The target is a Rhodospirillales protein containing a GreA/GreB transcription elongation factor C-terminal domain. Its site is a mostly helical surface with a short stretch of strand alongside.

Target sequence: MTEGADRPLIWIGRSDYGRLLRAAEWLAARAPEVSALLSGELVRAIVRSDGDLPPMLVRMSSRVLFRRADGMPLEWGELAYPDQPPGDGRVTVASPLGVALLGLREGARMPYVDADGTRRWLSVERVLPA

Starting antibody Fv: VH: QVQLVQSGAEVKKPGASVKVSCKGSGYNIKSFNIHWVRQAPGQRLEWIGEIDPKNGETKYNQKFKGRVTLTVDISASTAYMELSSLRSEDTAVYYCARSLLDIILAIWGQGTLVTVSS VL: DVVMTQSPLSLPVTPGEPASISCRSSQSLLESNPLRTVNWYLQKPGQSPQLLIYGASVRHSGVPDRFSGSGSGTDFTLKISRVEAEDVGVYYCMQNLYSPFTFGQGTKVEIK

Folding the sequences together gives this model.
Amino acid sequence: MTEGADRPLIWIGRSDYGRLLRAAEWLAARAPEVSALLSGELVRAIVRSDGDLPPMLVRMSSRVLFRRADGMPLEWGELAYPDQPPGDGRVTVASPLGVALLGLREGARMPYVDADGTRRWLSVERVLPA
Amino acid sequence: QVQLVQSGAEVKKPGASVKVSCKGSGYNIKSFNIHWVRQAPGQRLEWIGEIDPKNGETKYNQKFKGRVTLTVDISASTAYMELSSLRSEDTAVYYCARSLLDIILAIWGQGTLVTVSS
Amino acid sequence: DVVMTQSPLSLPVTPGEPASISCRSSQSLLESNPLRTVNWYLQKPGQSPQLLIYGASVRHSGVPDRFSGSGSGTDFTLKISRVEAEDVGVYYCMQNLYSPFTFGQGTKVEIK
């Protein structure tokens, strides 16, 4: 489903992009719905060398303060690849939330469908350096 | 082991329609775009269009101007391409291909020969 | 439509030698996302096309490292560092930036 003009632009650094492409390919056999979400973001992303990325960008390994929707509590998460162990405050890119966070800038809002099927408007409140 | 298995060869007269099937196995057909490509004898490959099975959205090569319809039956794990008002120049092998990253034609069916003879 | 022009159209090779295939597009294929550019396919005799390279330079899973792709803008190259007998067939470039996606004429690689 196309979100149209409501989705913000996203940026991904070249150092992350290659591994994310491999992750999408690996997920295609194991978690095809998540692979499709990740693929959609990878196809629309603006890709730059790491030194040319905008500031305050959610990258792999970034720690991010975010809300899943207006009125929901703030959460901290560290964006992680699918082969990294779960827990310890990690948000895997192998999830709707992780895909939605990828490549957003501080202050961005992003529509996504949460794991429970609920449509939400994610907001990125703070991004710490990776 | 992802596979795309297409329906068998067809012989048609000009003006008829053909519907080629492409059954996917080893993956969830809903999750990946399906592209269609043809190759006339001795000619280059020619992209026909694509369908996003999640929402039914299609993109078509304008060359086929309303003669082609792409559909997916999710419950049957099968994509279809229907080409109408056939002409002799539509004689070709027709391929389906499953996407990688939506726009990369990574996994191809075996092809379906459609012969249009007057 | 974007016209993709390959050269050479016929490429006889000796096994063990390098091979190089050029592909030129009628329009620049520069884009902020590197997946929308040139892909390379091999169609072995009697087979469906198989993906070799996407994103101009990314090898598809399972493709031997003797295959490499390069280029940007209008000029793209597929190189085979050491041709093997199993590499014979017709090689196609394809652009996936502009609709419709378009293929080159093909380069027939054969053992001489």
């Amino acid at each position: 489903m196309t979100e149209g003009a409501d989705r913000p632009l996203i940026w991904i650094g070249r150092s992350d992009y290659g591994r994310l492409l491999r992750a999408a390919e690996w997920l295609a056999a194991r978690a095809p719905e998540v692979s499709a979400l990740l693929s959609g973001e990878l196809v629309r992303a603006i890709v730059r060398s790491d030194g040319d990325l905008p500031p305050m960008l959610v990258r792999m390994s970034s720690r991010v303060l975010f809300r899943r929707a207006d009125g929901m509590p703030l959460e901290w998460g560290e964006l992680a690849y699918p082969d990294q162990p779960p827990g310890d405050g990690r948000v895997t890119v192998a999830s709707p939330l992780g895909v939605a966070l990828l490549g957003l800038r501080e202050g961005a809002r992003m529509p996504y469908v949460d794991a429970d099927g609920t449509r939400r408007w994610l907001s990125v409140e703070r991004v710490l350096p990776a | 082991q992802v596979q795309l298995v297409q329906s068998g060869a067809e012989v048609k007269k000009p003006g008829a329609s053909v519907k080629v099937s492409c059954k996917g196995s080893g993956y969830n057909i809903k999750s990946f775009n399906i592209h269609w490509v043809r190759q006339a004898p001795g000619q280059r490959l020619e992209w026909i269009g694509e369908i996003d099975p999640k929402n039914g959205e299609t993109k078509y090569n304008q060359k086929f101007k309303g003669r082609v319809t792409l559909t997916v039956d999710i419950s049957a794990s099968t994509a279809y391409m229907e080409l109408s008002s056939l002409r002799s120049e539509d004689t070709a092998v027709y391929y389906c291909a499953r996407s990688l990253l939506d726009i990369i034609l990574a996994i191809w069916g075996q092809g379906t020969l459609v012969t249009v003879s007057s | 439509d974007v016209v993709m022009t390959q050269s050479p159209l016929s490429l006889p090779v000796t096994p063990g030698e390098p091979a190089s295939i050029s592909c030129r597009s009628s329009q620049s294929l520069l884009e902020s996302n590197p997946l929308r550019t040139v892909n390379w396919y091999l169609q072995k005799p009697g087979q469906s096309p198989q993906l070799l390279i996407y994103g101009a330079s990314v090898r598809h899973s399972g493709v031997p490292d003797r295959f490499s792709g390069s280029g940007s803008g209008t000029d793209f190259t597929l190189k085979i560092s050491r041709v093997e007998a199993e590499d014979v067939g017709v090689y196609y470039c394809m652009q996936n930036l502009y609709s419709p996606f378009t293929f080159g004429q093909g380069t027939k690689v054969e053992i001489k």

Numbering is sequential along each chain. Binder residues are marked VH or VL, and unmarked residues are the target's. All structures and effects on binding are computed, not measured. Each design is built on the incumbent, the best design so far, and compared with it.

## Design 1: VH 101

True or false: VH p.Leu101Glu would cost the binder some of its binding.

Result: True, much of the predicted binding is lost. VH Leu101 rests against Leu21, Ser39 and Leu42, whereas the glutamate variant cannot be placed reliably. Burying a charge in this largely nonpolar patch is probably costly.

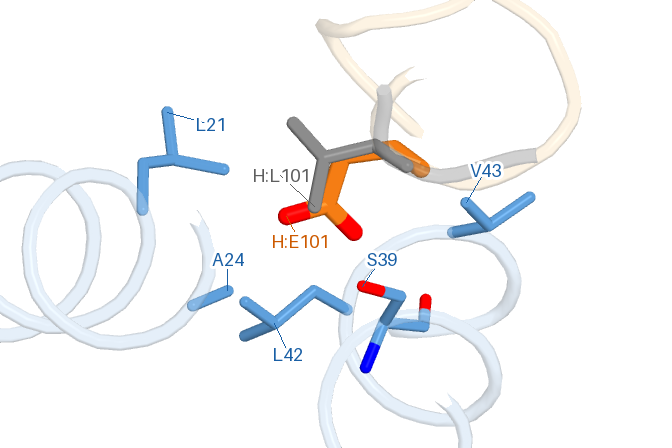
VH p.Leu101Glu overlaid on the incumbent's pose near Leu21, Ser39 and Leu42, with the old side chain gray, the new orange and target residues blue. In every panel, a dashed line is a polar contact in that particular model; the discussion ignores those that don't recur across predictions.

## Design 2: VL 34 and 61

What do VL p.Pro34Met and VL p.Ser61Lys together do to the interaction?

Result: They greatly loosen the modelled interaction. In the incumbent, VL Pro34 lies against Tyr17 and Val47, and VL Ser61 grazes Glu25. The variant has no dependable binding arrangement, and neither replacement can be blamed alone.

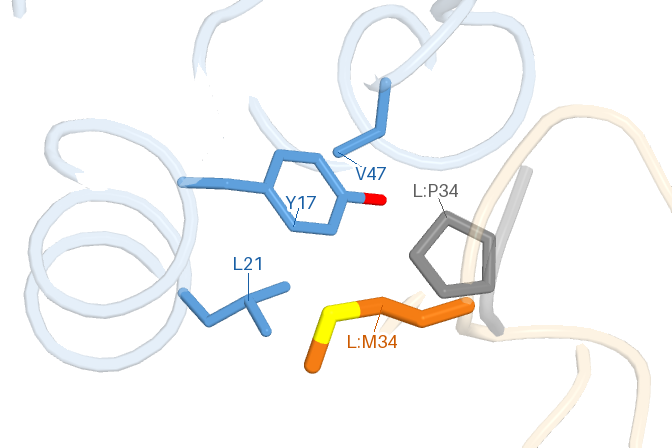
VL p.Pro34Met with Tyr17, Leu21 and Val47.

## Design 3: VL 61

Relative to the incumbent, would VL p.Ser61His be expected to raise or lower binding?

Result: Lower it, by prediction. The serine in CDR-L2 only brushes Glu25, and histidine makes no lasting contact. So small a difference does not readily explain the decline.

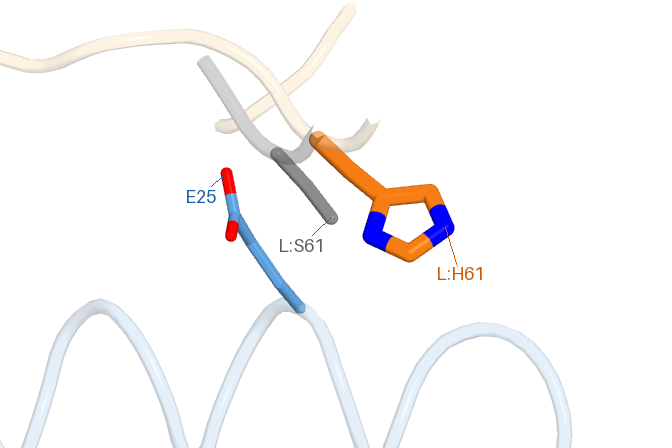
VL p.Ser61His with Glu25.

## Design 4: VH 52 and 102

Do VH p.Asp52Phe and VH p.Asp102Ser reduce how well the binder holds the target?

Result: No, the computed hold is about the same, and the incumbent stays. VH 52 loses a faint contact with Met1. VH 102, which skims Ser39, Gly40 and Val43 as aspartate, skims only Val43 as serine. Neither aspartate seems essential, though opposing effects could cancel.

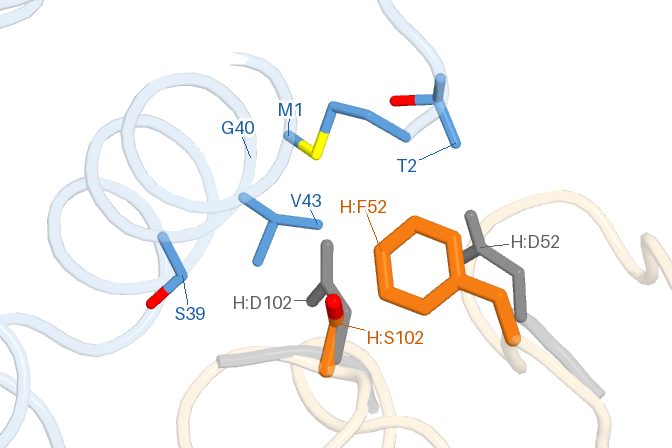
VH p.Asp52Phe and VH p.Asp102Ser with Met1, Ser39, Gly40 and Val43.

## Design 5: VH 100

Would the binder bind better or worse after VH p.Leu100Tyr?

Result: Far worse, according to the prediction. VH Leu100 in CDR-H3 leans on Glu25, but with tyrosine the complex becomes uncertain. The larger, rigid ring may not fit against this helix.

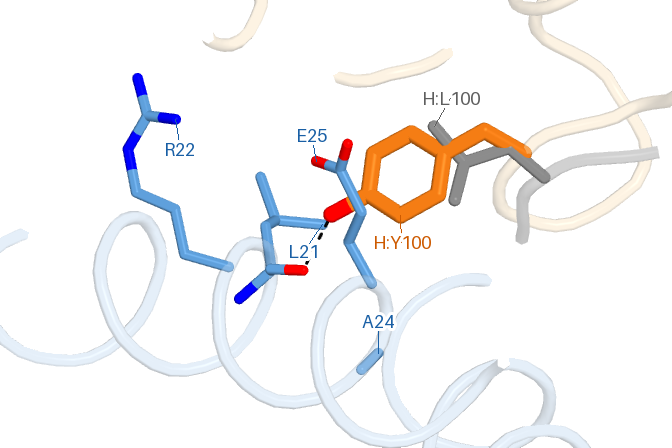
VH p.Leu100Tyr with Leu21, Arg22, Ala24 and Glu25.

## Design 6: VH 57

True or false: VH p.Glu57Gln would sacrifice some binding.

Result: False; predicted binding is retained, and so is the incumbent. Neither residue at this CDR-H2 position touches the target consistently, which probably explains why removing the charge matters little.

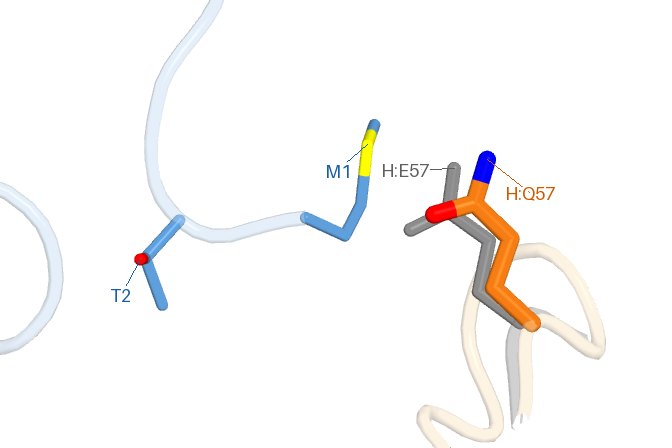
VH p.Glu57Gln with Met1 and Thr2.

## Design 7: VH 102

What does VH p.Asp102Lys do to the interaction?

Result: It tightens the modelled interaction, making this design the incumbent. Aspartate hardly reaches Ser39, Gly40 and Val43, whereas lysine settles onto Gly40. Its long hydrocarbon stem may cover the helix surface that glycine leaves exposed. Simply removing the negative charge seems insufficient, since the paired design with serine brings no gain.

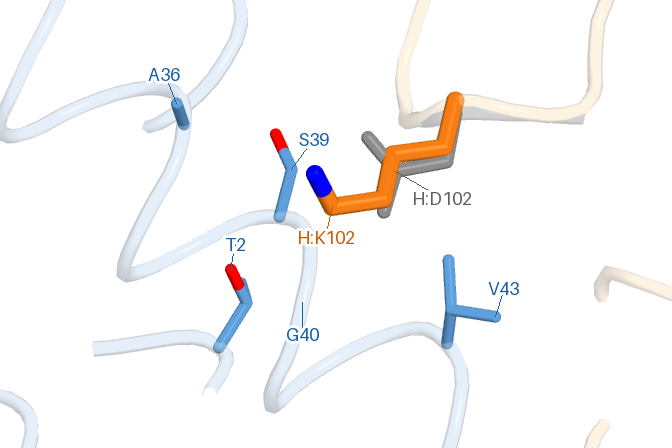
VH p.Asp102Lys with Ala36, Ser39, Gly40 and Val43.

## Design 8: VH 103

Would VH p.Ile103Gly be expected to raise or lower binding?

Result: Lower it, and the predicted drop is large. VH Ile103 presses against Val43, while the glycine variant finds no convincing placement. Glycine removes the nonpolar side chain and may also make CDR-H3 too flexible.

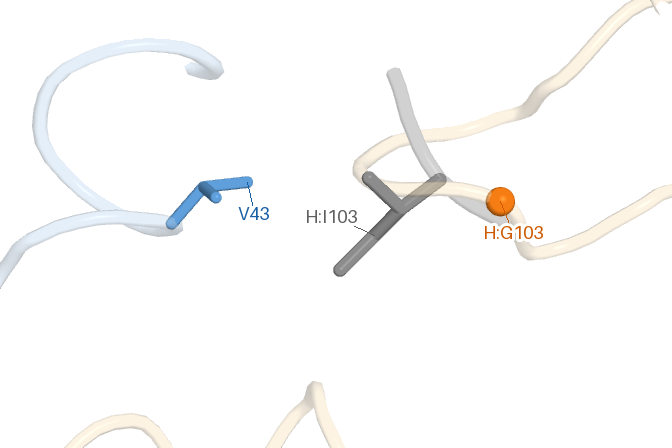
VH p.Ile103Gly overlaid on the incumbent's pose, with Val43.

## Design 9: VL 34

Would the binder bind better or worse after VL p.Pro34Tyr?

Result: Worse, as modelled. Tyrosine keeps proline's contact with Val47 and hydrogen-bonds to Arg14, but leaves Tyr17. VL Asn33 loses its hydrogen bond to Tyr17 and its packing against Val43, and VH Lys102 comes off Gly40.

New contacts form between VH Leu101 and Leu42 and between VL Asn33 and Val47, and VL His60 hydrogen-bonds to Glu25. These apparently fail to compensate for the losses.

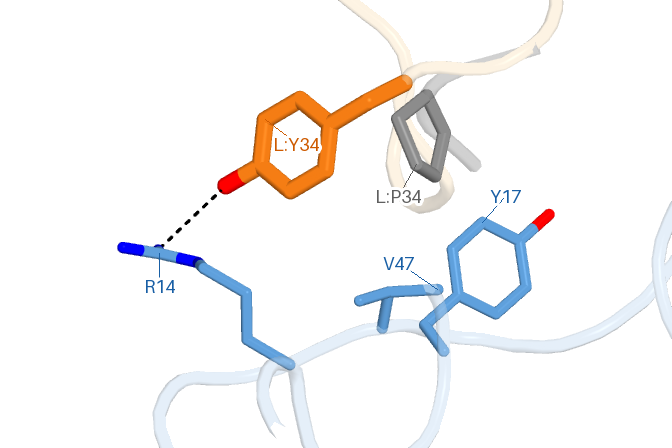
VL p.Pro34Tyr with Arg14, Tyr17 and Val47.

## Design 10: VH 31

Does VH p.Ser31Tyr weaken the binder's hold?

Result: No, the predicted hold becomes firmer, and the replacement joins VH Lys102 in the incumbent. Serine in CDR-H1 meets only Pro32, while tyrosine spreads across Pro32, Glu33 and Ala36. Wider coverage of the helix plausibly outweighs the contact that VH Asn28 loses with Pro32.

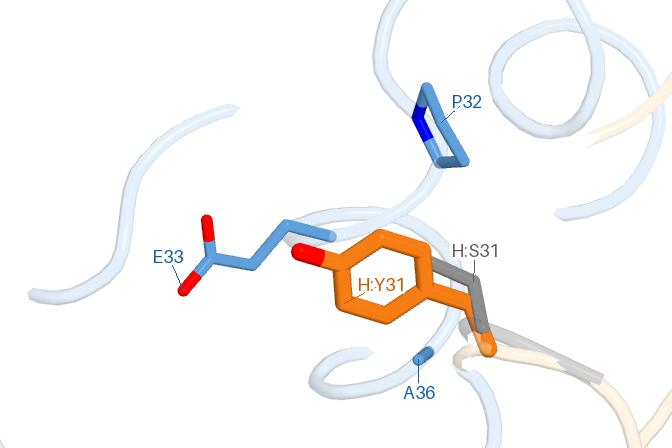
VH p.Ser31Tyr with Pro32, Glu33 and Ala36.

## Design 11: VL 32

True or false: VL p.Ser32Met would cost some binding.

Result: True, computed binding is lost. Both residues sit against Ile46 and form a backbone-to-backbone hydrogen bond with Val47. The variant even adds a salt bridge between VH Lys54 and Glu33, so the contacts leave this loss unexplained.

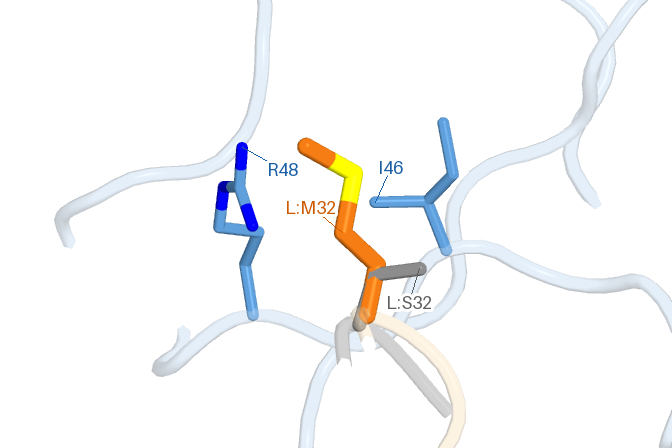
VL p.Ser32Met with Ile46 and Arg48.

## Design 12: VH 101

What does VH p.Leu101Thr do to the interaction?

Result: It sharply loosens the predicted interaction. The incumbent's leucine touches Leu21 and Ser39, but threonine yields no trustworthy complex. Being shorter and more polar, it probably fills this patch poorly. As with glutamate, the result suggests a need for nonpolar bulk.

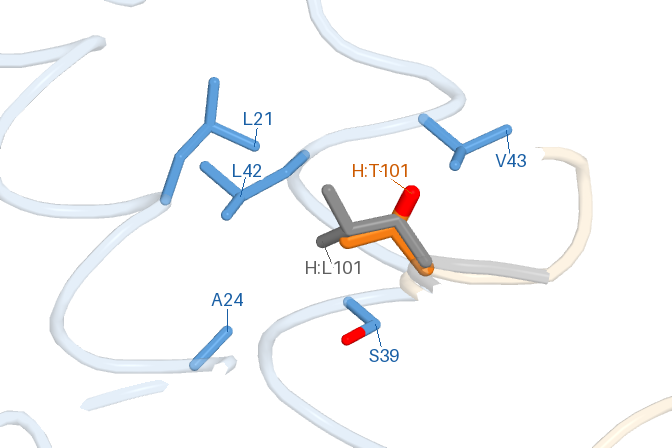
VH p.Leu101Thr with Leu21, Ser39 and Leu42.

## Design 13: VH 100 and VL 33

Would VH p.Leu100Trp with VL p.Asn33Asp be expected to raise or lower binding?

Result: Lower it greatly, by prediction. In the incumbent, VH Leu100 contacts Glu25. VL Asn33 nestles against Val43 and hydrogen-bonds to Tyr17 and the backbones of Leu42, Val43 and Ala45. The variant's placement is too uncertain to show new contacts.

Aspartate lacks the amide that lets asparagine donate hydrogen bonds to backbone carbonyls, and tryptophan, like tyrosine, may crowd VH 100. Either or both could be responsible.

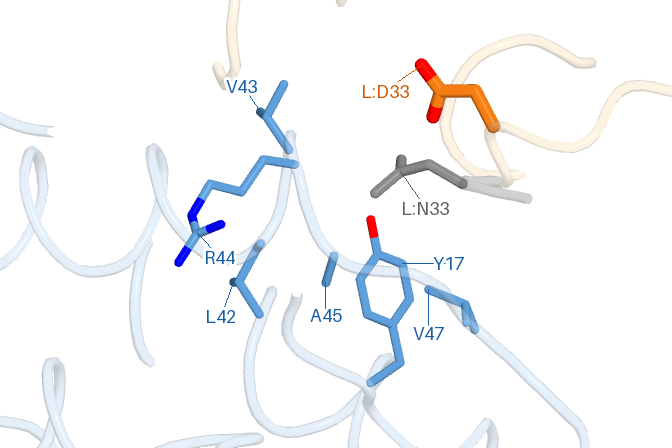
VL p.Asn33Asp with Tyr17, Leu42, Val43 and Ala45.

## Design 14: VL 34

Does VL p.Pro34Asn reduce the binder's hold?

Result: Yes, the modelled hold is reduced. Asparagine keeps neither of proline's partners, Tyr17 and Val47. VL Leu35 leaves Tyr17, and VL Asn33 again loses its Tyr17 hydrogen bond and Val43 packing. In exchange, VL Ser32 hydrogen-bonds to the Ala45 backbone and VL Asn33 meets Val47. Taken with the other replacements here, this suggests that proline's rigid ring positions its CDR-L1 neighbours.

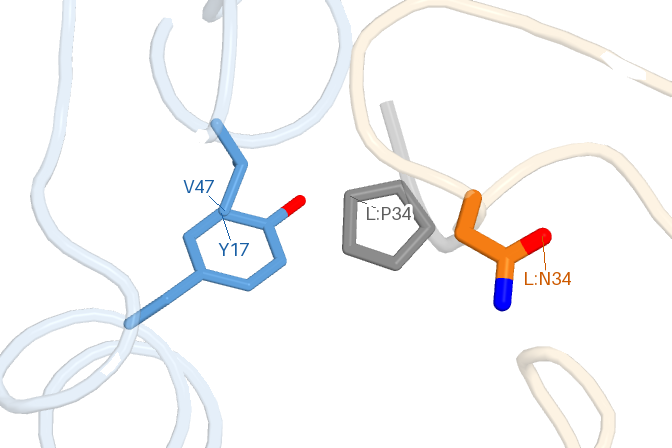
VL p.Pro34Asn with Tyr17 and Val47.

## Design 15: VH 101 and VL 31

Would the binder bind better or worse after VH p.Leu101Phe and VL p.Glu31Asp?

Result: Better, as predicted, and both replacements enter the incumbent. Phenylalanine keeps leucine's contacts with Leu21 and Ser39 and adds Ala24 and Glu25, although VH Lys102 no longer rests on Gly40. VL 31 has no stable target contact before or after. The larger nonpolar ring is a plausible explanation, but no design separates the two replacements.

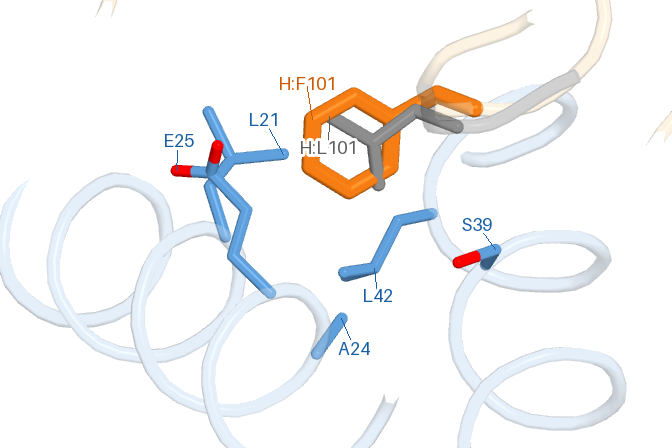
VH p.Leu101Phe with Leu21, Ala24, Glu25 and Ser39.

## What the predictions favor

Design 15 is the best overall, with far better predicted binding than the start and a confidently modelled interface. It carries VH p.Ser31Tyr, VH p.Leu101Phe, VH p.Asp102Lys and VL p.Glu31Asp.

Final sequence: VH: QVQLVQSGAEVKKPGASVKVSCKGSGYNIKYFNIHWVRQAPGQRLEWIGEIDPKNGETKYNQKFKGRVTLTVDISASTAYMELSSLRSEDTAVYYCARSLFKIILAIWGQGTLVTVSS VL: DVVMTQSPLSLPVTPGEPASISCRSSQSLLDSNPLRTVNWYLQKPGQSPQLLIYGASVRHSGVPDRFSGSGSGTDFTLKISRVEAEDVGVYYCMQNLYSPFTFGQGTKVEIK

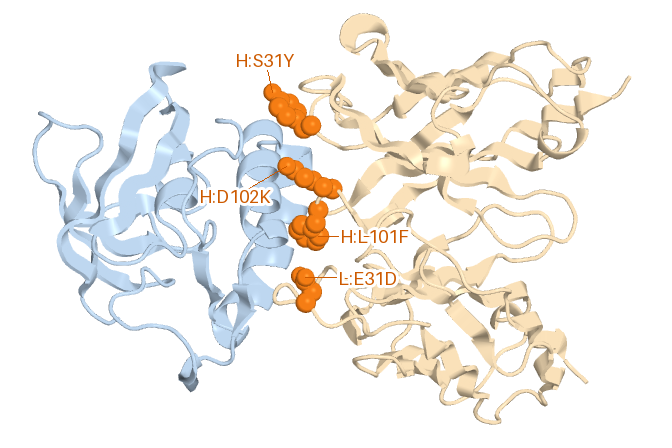
The whole final complex, with the target pale blue, the binder pale orange and side chains that differ from the start as orange spheres.

Against the helices, the predictions favor a nonpolar CDR-H3 core: leucine at VH 100, a large hydrophobic residue such as phenylalanine at VH 101, and isoleucine at VH 103. Lysine is preferred to aspartate at VH 102, although its Gly40 packing does not persist. In CDR-H1, tyrosine at VH 31 covers Pro32, Glu33 and Ala36, while VH Phe32 meets Ala28.

Near the strand, they favor keeping CDR-L1's contact residues: small VL Ser32 paired with the Val47 backbone, the hydrogen-bonding amide of VL Asn33, rigid VL Pro34 against Tyr17 and Val47, and nonpolar VL Leu35 on Leu21 and Val43.

They argue against acidic or small polar residues at VH 101, large aromatics at VH 100, glycine at VH 103, methionine at VL 32, histidine at VL 61, and giving up the proline at VL 34.